The target was a bacterial ChrR cupin-like domain-containing protein, possibly a single domain of it, and the binder was an antibody Fv.

Target sequence: MNKVNCMYPESLDWKAVDEGVEMAILRFEPGEVRALLRFAQGKGYPRHRHPEGEEVFVIDGIYEDMGVSYGPGSYLYYPPNSDHAPTSPTGCTILVISPVSPIKI

Starting antibody: VH: QVQLVQSGGGLVQPGGSLRVSCAASGFTEPAPFSDWVRQAPGKGFEWVGRSMRFEKVDTTEYAASVRGRFTISRHTSEDLLYLELNTVKTEDTAVYFCARWAYVEDSSGRRSYFLGIWGQGTMVTVSS VL: DIQMTQSPSSVSASVGDRVIITCRASQGISNKLAWYQQKPGRAPRLLIYDASKLLSGVPSRFSGRGSGTEFTLTINSLQPEDFATYYCQQYYEAPLTFGGGTKVEIK

The predicted pose of the binder on its target:
């Protein structure tokens, strides 16, 4: 059985990636990206494209995208080449899973 | 035609510092992952570290053997990577390679990633 | 760290021989294994990725097998240009780790 790799909450390295948006990398390998993102209240991530798609799981707060609001426990799948500019009216924390980093547009 | 061309290196005394450079050309997109690997004379390979770019933020990861002593950085042009070796030891004597990830896409659109593009190597010799 | 154990460390062979090189990972790495060829003074050349997939331009006499912890590289009908040192390398997780190498020498 392979070893379990663990990231403890106190060891997360939060870095600013845009105004009011921070990221903590959970796993970042070629072909495999897992990260937490947290948005400050009223902030959003600039428009970007996911060449190989993206999965989002809402951990806390309200995640808003394309006019739809998603609360904690929501799971979203974005197909390859989706583009969007999500925001958070309340502030939120989401888990992001993608094969590659997004591309700003 | 994609290629990585290295420069720098040479002779350095223990405790000293030097820089190795890696220039990329022919790439159509920025590479989010760039690795450094070394090979001591007559020995196998040891991974040194990795530069990762997410948005405007560069993140680095280092092998335990070099953490705290080596620094990987990118020039503002993004086509030029540096490996700065500080507080060097005789066991740091090696040929240093920069390398980048590539992929192939199958008929279903799935991608396989591998460390397939290597620079020519730069010799660093740490000697009194 | 994932240790890669490669055997044999060297082999003496003649042109036309079949050469088999093995690599064992200290834990499962799925199919995330590459095989490289290196000639003296040169950068390594990738031959096989994902354990068994032949990179475009690599001769079909090279083949790879395995998954999990056990992997093999086979050179069918060794050619003069195949005398080199061969390395396996896992890329399941950092730090990337390499086998100790197998030097294939002319008999």
């Amino acid at each position: 059985m392979n070893k379990v790799n663990c990231m403890y909450p106190e060891s997360l390295d939060w870095k600013a990636v845009d105004e009011g948006v921070e990221m903590a990398i959970l796993r970042f390998e070629p072909g495999e990206v897992r990260a937490l993102l947290r948005f400050a209240q009223g902030k959003g991530y600039p428009r970007h494209r996911h060449p190989e798609g993206e999965e989002v799981f809402v951990i806390d707060g309200i995640y808003e995208d394309m006019g739809v609001s998603y609360g904690p426990g929501s799971y979203l799948y974005y197909p390859p080449n989706s583009d969007h500019a999500p925001t958070s009216p309340t502030g939120c924390t989401i888990l992001v899973i993608s094969p590659v980093s997004p591309i700003k547009i | 035609q994609v290629q990585l061309v290295q420069s720098g290196g040479g002779l350095v005394q223990p405790g000293g510092s030097l820089r190795v450079s890696c220039a990329a050309s022919g790439f159509t997109e920025p590479a989010p992952f760039s690795d450094w690997v070394r090979q001591a004379p007559g020995k196998g390979f040891e991974w040194v570290g990795r530069s990762m770019r997410f948005e405007k933020v560069d993140t680095t990861e280092y092998a335990a053997s070099v953490r705290g002593r080596f620094t990987i950085s990118r020039h503002t042009s993004e086509d030029l990577l540096y490996l700065e070796l500080n507080t060097v030891k005789t066991e740091d004597t090696a040929v240093y390679f920069c390398a980048r990830w590539a992929y192939v896409e199958d008929s279903s659109g799935r991608r396989s990633y591998f460390l397939g593009i290597w620079g020519q190597g730069t010799m660093v010799t740490v000697s009194s | 760290d994932i240790q890669m154990t490669q055997s044999p460390s060297s082999v003496s062979a003649s042109v036309g021989d079949r050469v088999i090189i093995t690599c064992r990972a200290s834990q499962g790495i799925s199919n995330k294994l590459a095989w490289y060829q290196q000639k003296p003074g040169r950068a390594p050349r990738l031959l096989i990725y994902d354990a068994s997939k032949l990179l475009s331009g690599v001769p079909s006499r090279f083949s790879g097998r395995g998954s999990g912890t056990e992997f093999t590289l086979t050179i069918n009908s060794l050619q003069p240009e195949d005398f080199a040192t061969y390395y396996c390398q896992q890329y399941y997780e950092a730090p990337l780790t390499f086998g100790g190498g197998t030097k294939v020498e002319i008999k």

The site spanned several target strands and loops, mixing nonpolar residues such as Met23, Phe28 and Pro30 with charged ones such as Glu29, Glu52 and Lys104. Numbering runs sequentially along each chain, not by an antibody scheme. All structures and outcomes here were computed, and none was tested experimentally. Each trial was compared with the parent sequence, the best design up to that point.

## Trial 1: heavy-chain 55 and 113

Heavy-chain p.Glu55Gln (CDR-H2) was combined with p.Tyr113Arg (CDR-H3). Glu55 had hydrogen-bonded to target Tyr45 and formed a salt bridge with Lys104; Tyr113 had rested against target Pro30, Gly31 and Val100 and hydrogen-bonded to Glu52. The pair scored level with the parent sequence. Gln55 lost its salt bridge but reached target Pro102, while Arg113 gave up packing and gained a bridge to Glu52. Gains and losses may have cancelled.

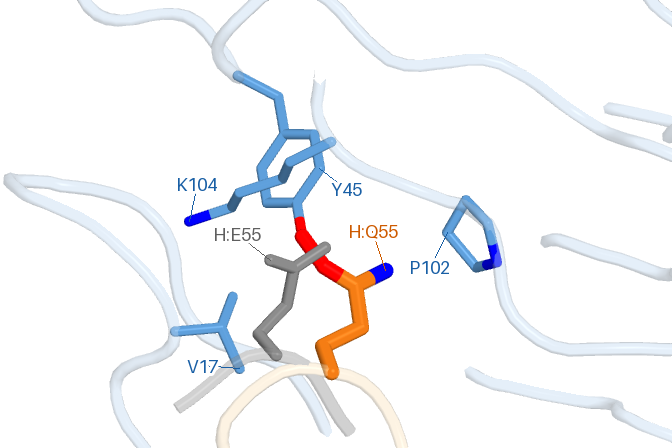
Heavy-chain p.Glu55Gln (old side chain gray, new orange) with target Tyr45, Pro102 and Lys104 (blue). Only one of the repeated predictions is pictured each time, with dashes for its possible hydrogen bonds; the text counts only contacts that most of the models share.

## Trial 2: heavy-chain 113

Heavy-chain p.Tyr113His shortened the aromatic residue beside target Pro30 and Glu52. Predicted affinity was essentially unchanged. Histidine kept only the Pro30 and Gly31 contacts, suggesting that tyrosine's hydrogen bond and its reach to Val100 were dispensable.

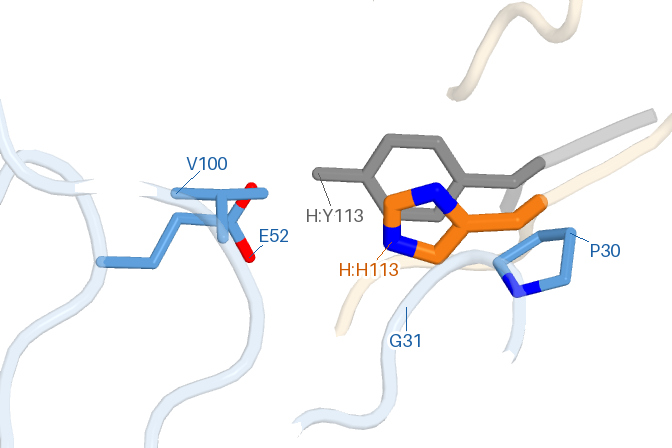
Heavy-chain p.Tyr113His with target Pro30, Gly31, Glu52 and Val100.

## Trial 3: light-chain 92

Light-chain p.Tyr92Pro (CDR-L3) replaced a residue that grazed target Asn2 and Arg27. The variant ranked alongside the parent sequence. Proline merely brushed target Arg27 and Glu29, so this peripheral position probably had little packing to lose.

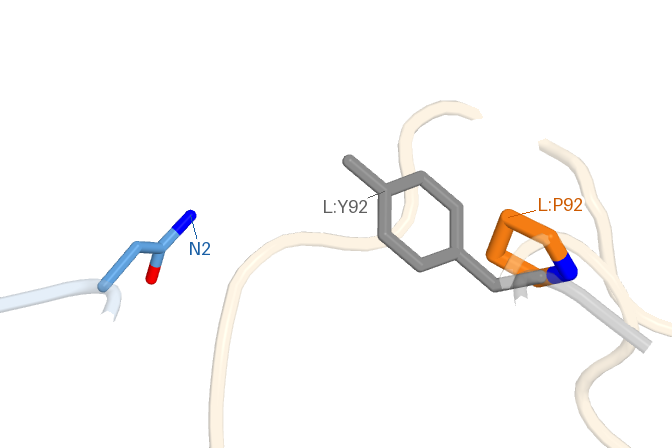
Light-chain p.Tyr92Pro with target Asn2.

## Trial 4: heavy-chain 50 and 55

Heavy-chain p.Arg50Tyr and p.Glu55Asp altered the CDR-H2 partners of target Glu29 and Lys104, respectively. The modelled interface held steady. Both salt bridges disappeared, but Asp55 gained contact with target Val17 and a backbone hydrogen bond to Ser101. Heavy-chain Phe54 and Lys56 also packed more widely, and heavy-chain Glu61 no longer crowded the like-charged Glu29, which may have compensated.

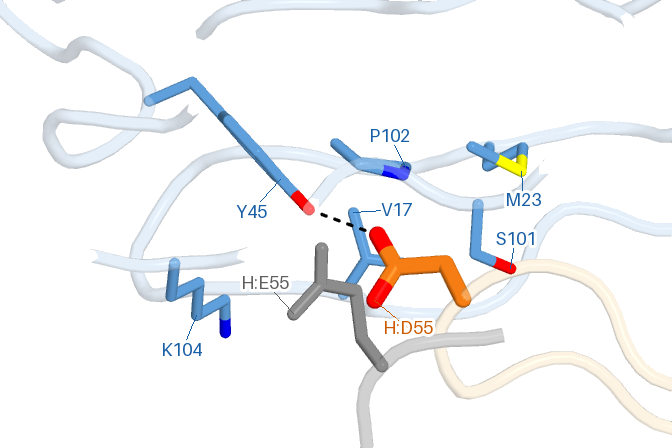
Heavy-chain p.Glu55Asp with target Val17, Tyr45, Ser101 and Lys104.

## Trial 5: heavy-chain 113

Heavy-chain p.Tyr113Lys put a flexible, charged side chain where the ring had met target Pro30, Gly31, Val100 and Glu52. It underperformed in silico. The complex could not be modelled reliably, so contacts offered no explanation. A positive charge near Glu52 was apparently not enough.

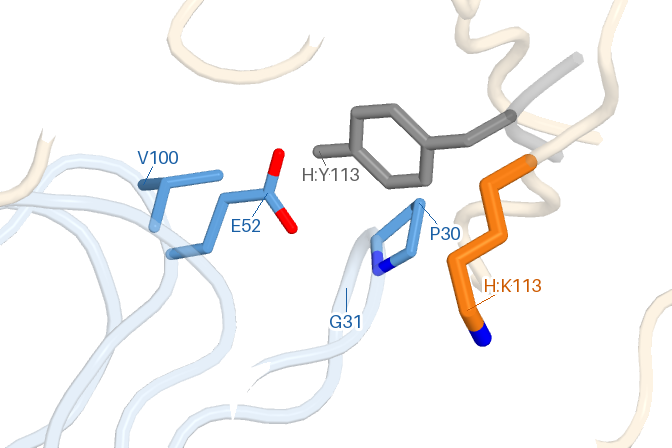
Heavy-chain p.Tyr113Lys with target Pro30, Gly31, Glu52 and Val100.

## Trial 6: heavy-chain 50 and light-chain 92

Heavy-chain p.Arg50Lys changed the salt-bridge partner of target Glu29, while light-chain p.Tyr92Phe removed a hydroxyl from a residue skimming target Asn2 and Arg27. The design scored on a par with the parent sequence. Lys50 preserved the bridge and Phe92 stayed marginal, as might be expected of conservative mutations.

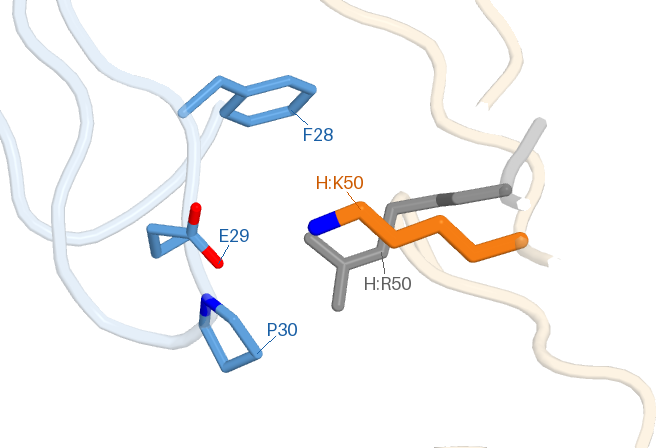
Heavy-chain p.Arg50Lys with target Phe28, Glu29 and Pro30.

## Trial 7: heavy-chain 55

Heavy-chain p.Glu55Tyr exchanged the acid that engaged target Tyr45 and Lys104 for an aromatic ring. The modelled interface improved, and this design became the parent sequence. Tyr55 nestled among target Val17, Met23, Leu37, Tyr45 and Pro102, with a hydrogen bond to Glu54 and a backbone one to Ser101. Light-chain Ala94 also gained a backbone hydrogen bond to target Glu29. The ring probably filled a largely nonpolar pocket that glutamate, glutamine and aspartate had left partly empty.

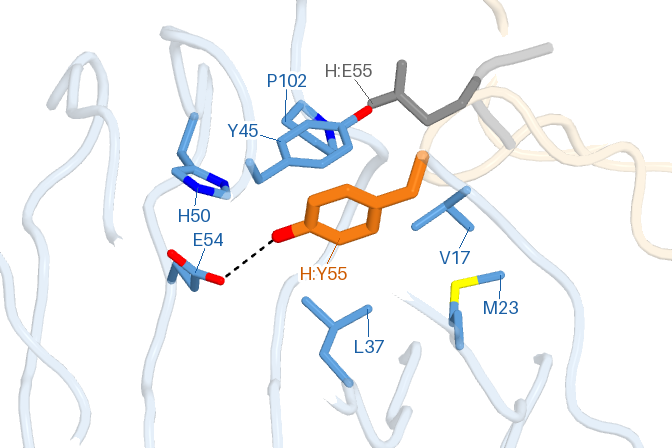
Heavy-chain p.Glu55Tyr with target Val17, Met23, Leu37, Tyr45, Glu54 and Pro102.

## Trial 8: heavy-chain 51 and 113

Heavy-chain p.Ser51Ile, at a CDR-H2 position without lasting target contact, accompanied p.Tyr113Arg, where tyrosine touched target Pro30, Gly31 and Glu52. Predicted affinity was higher, and both mutations were carried forward. Arg113 formed a salt bridge with Glu52, and heavy-chain Phe54 reached target Ile25, although the light-chain Ala94 hydrogen bond was lost. Ile51 made no stable contact but might have shaped its loop. Neither mutation could be credited alone.

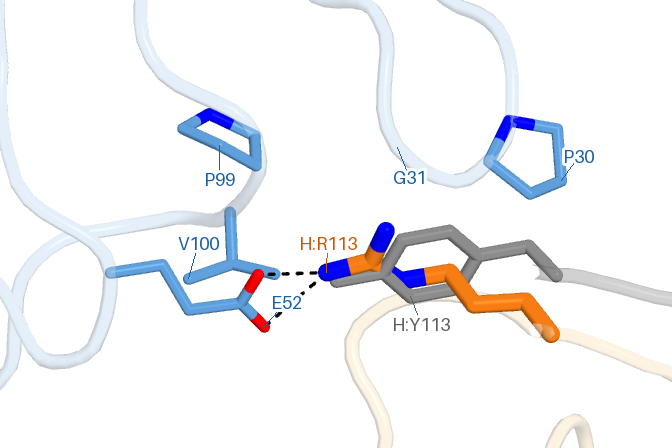
Heavy-chain p.Tyr113Arg with target Pro30, Gly31 and Glu52.

## Trial 9: heavy-chain 33

Heavy-chain p.Phe33Met (CDR-H1) replaced a ring lying against target Phe28, Glu29 and Pro30. The variant outperformed the parent sequence in silico and succeeded it. Methionine touched the same residues, so the contacts did not explain the gain; its flexible side chain may have followed the surface more closely.

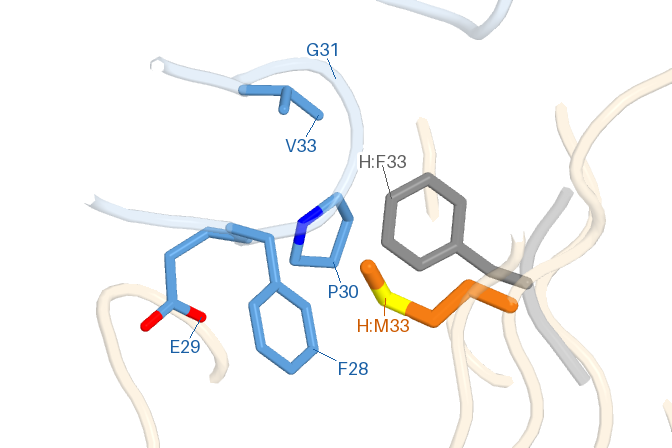
Heavy-chain p.Phe33Met with target Phe28, Glu29 and Pro30.

## Trial 10: heavy-chain 111 and light-chain 92

Heavy-chain p.Arg111Lys altered another CDR-H3 salt-bridge partner of target Glu52, and light-chain p.Tyr92Arg replaced a residue just reaching target Asn2. The combination scored above the parent sequence, and both mutations were kept. Lys111 maintained the bridge, Arg92 sat near the like-charged target Arg27, and heavy-chain Phe54 lost contact with target Ala35. None of this accounted for the improvement or showed which mutation mattered.

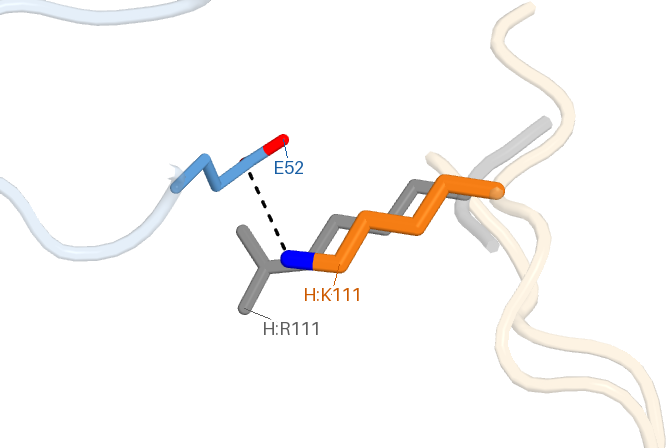
Heavy-chain p.Arg111Lys with target Glu52.

## Trial 11: heavy-chain 58 and 113

Heavy-chain p.Asp58Ile changed a CDR-H2 residue grazing target Lys15, while p.Arg113Tyr replaced the arginine that touched target Pro30 and Gly31 and paired with Glu52. The design ranked far worse. Ile58 made a backbone hydrogen bond to Lys15, and Tyr113 offered Glu52 only a hydrogen bond. Heavy-chain Arg50, Met52 and Thr59 lost contacts with target Phe28, Val33 and Ile25, respectively, although heavy-chain Phe54 gained Phe28. A shifted CDR-H2 and the missing salt bridge may both have contributed.

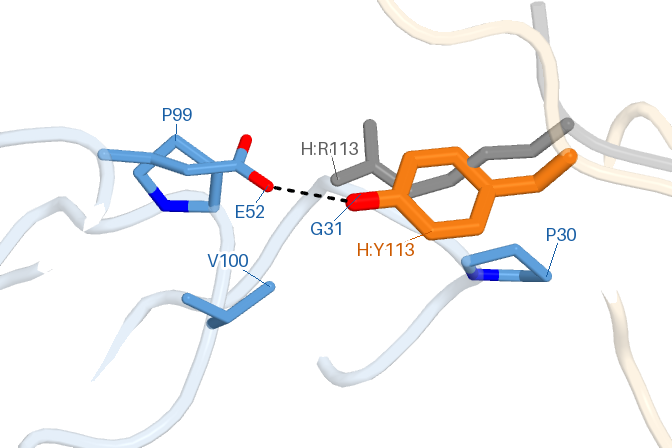
Heavy-chain p.Arg113Tyr with target Pro30, Gly31 and Glu52.

## Trial 12: heavy-chain 52

Heavy-chain p.Met52Gly removed a CDR-H2 side chain that leaned on target Phe28 and Val33. Predicted affinity stayed about the same. Glycine scarcely reached Phe28, and heavy-chain Arg50, Thr59 and Glu61 also lost packing, while heavy-chain Phe54 regained target Ala35. The contacts left this tolerance unexplained, but the methionine appeared dispensable.

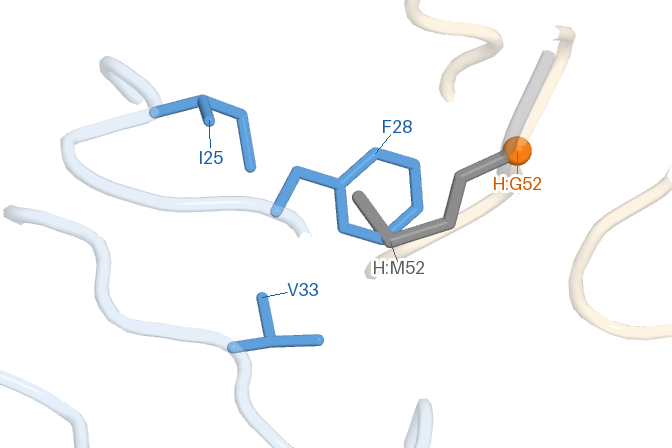
Heavy-chain p.Met52Gly with target Ile25, Phe28 and Val33.

## Trial 13: heavy-chain 31 and 113

Heavy-chain p.Ala31Ser, at a CDR-H1 position with no persistent target contact, was paired with p.Arg113Tyr at the salt bridge to target Glu52. The modelled interface deteriorated. Ser31 stayed clear of the target, and Tyr113 retained Pro30 and Gly31 without bonding to Glu52. Together with trial 11, this suggested that arginine suited this background, although the reversion was never tested alone.

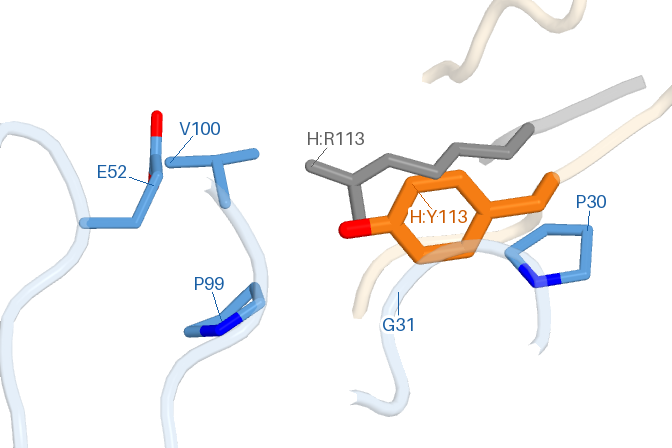
Heavy-chain p.Arg113Tyr with target Pro30, Gly31 and Glu52.

## Trial 14: heavy-chain 55 and light-chain 92

Heavy-chain p.Tyr55Arg replaced the ring in the pocket lined by target Val17, Met23 and Leu37, while light-chain p.Arg92Tyr removed the charge near target Arg27. The pair scored below the parent sequence. Arg55 kept most of the packing and formed a salt bridge with target Glu54 but lost Val17; heavy-chain Phe54 lost target Ile25, and Tyr92 made no steady contact. Burying a charge may have cost more than the bridge repaid, though the light-chain reversion could share responsibility.

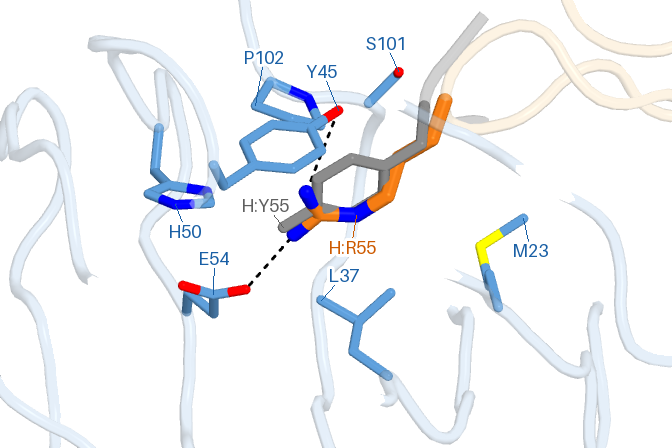
Heavy-chain p.Tyr55Arg with target Met23, Leu37, Tyr45 and Glu54.

## Trial 15: heavy-chain 59 and 113

Heavy-chain p.Thr59Gly removed a CDR-H2 side chain resting on target Ile25 and Phe28, and p.Arg113Glu reversed the charge facing target Glu52. Predicted affinity was much lower. Gly59 hardly met the target, Glu113 touched only Pro30, and heavy-chain Arg50 lost its salt bridge to target Glu29. Despite some new contacts elsewhere, lost packing and an acid near Glu52 probably weighed on the design, in unknown proportions.

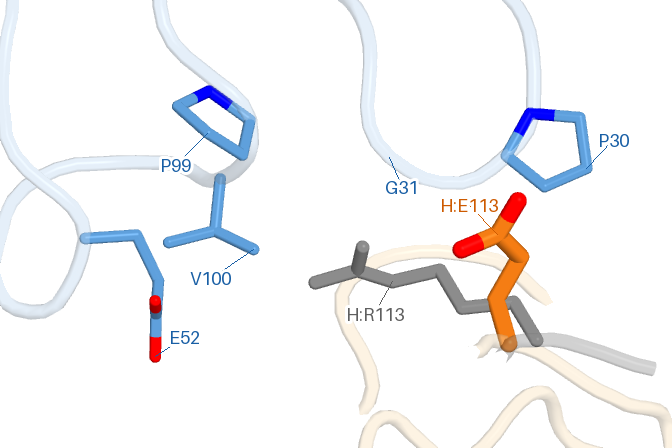
Heavy-chain p.Arg113Glu with target Pro30, Gly31 and Glu52.

## What the target wants

The best design came from trial 10 and ranked far better than the starting antibody, with a confidently predicted interface. It carried heavy-chain p.Phe33Met, p.Ser51Ile, p.Glu55Tyr, p.Arg111Lys and p.Tyr113Arg, plus light-chain p.Tyr92Arg.

Final antibody: VH: QVQLVQSGGGLVQPGGSLRVSCAASGFTEPAPMSDWVRQAPGKGFEWVGRIMRFYKVDTTEYAASVRGRFTISRHTSEDLLYLELNTVKTEDTAVYFCARWAYVEDSSGRKSRFLGIWGQGTMVTVSS VL: DIQMTQSPSSVSASVGDRVIITCRASQGISNKLAWYQQKPGRAPRLLIYDASKLLSGVPSRFSGRGSGTEFTLTINSLQPEDFATYYCQQYREAPLTFGGGTKVEIK

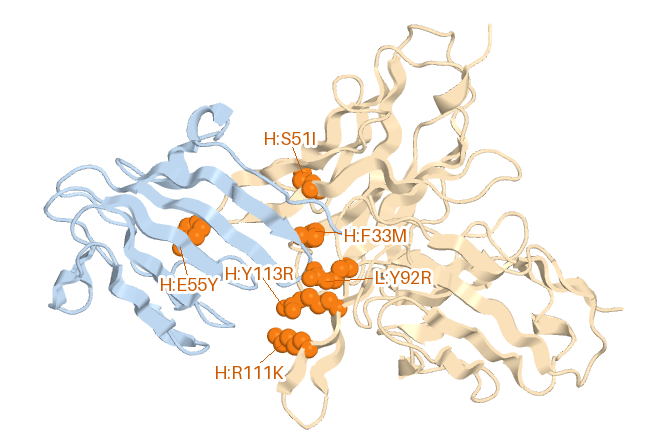
The final complex, with the target pale blue, the binder pale orange and mutated side chains as orange spheres.

The predictions favored an interface carried mainly by the heavy chain. The clearest preferences, each shown by a single mutation, were tyrosine at heavy-chain 55, in the pocket of target Val17, Met23, Leu37, Tyr45 and Pro102, and methionine at heavy-chain 33, against target Phe28 to Pro30. Heavy-chain Phe54 and Trp101 supplied aromatic packing but were never varied.

Basic side chains complemented the target's acids: heavy-chain Arg50 paired with Glu29, and heavy-chain Lys111 and Arg113 with Glu52. Heavy-chain 50 and 52 and light-chain 92 nevertheless tolerated quite different residues.

The predictions argued against lysine at heavy-chain 113. Less certainly, because the mutations came in pairs, they disfavored glutamate or a return to tyrosine there, and heavy-chain Arg55, Ile58 and Gly59. Overall, they favored filling the nonpolar pocket with an uncharged aromatic ring and keeping arginine beside target Glu52.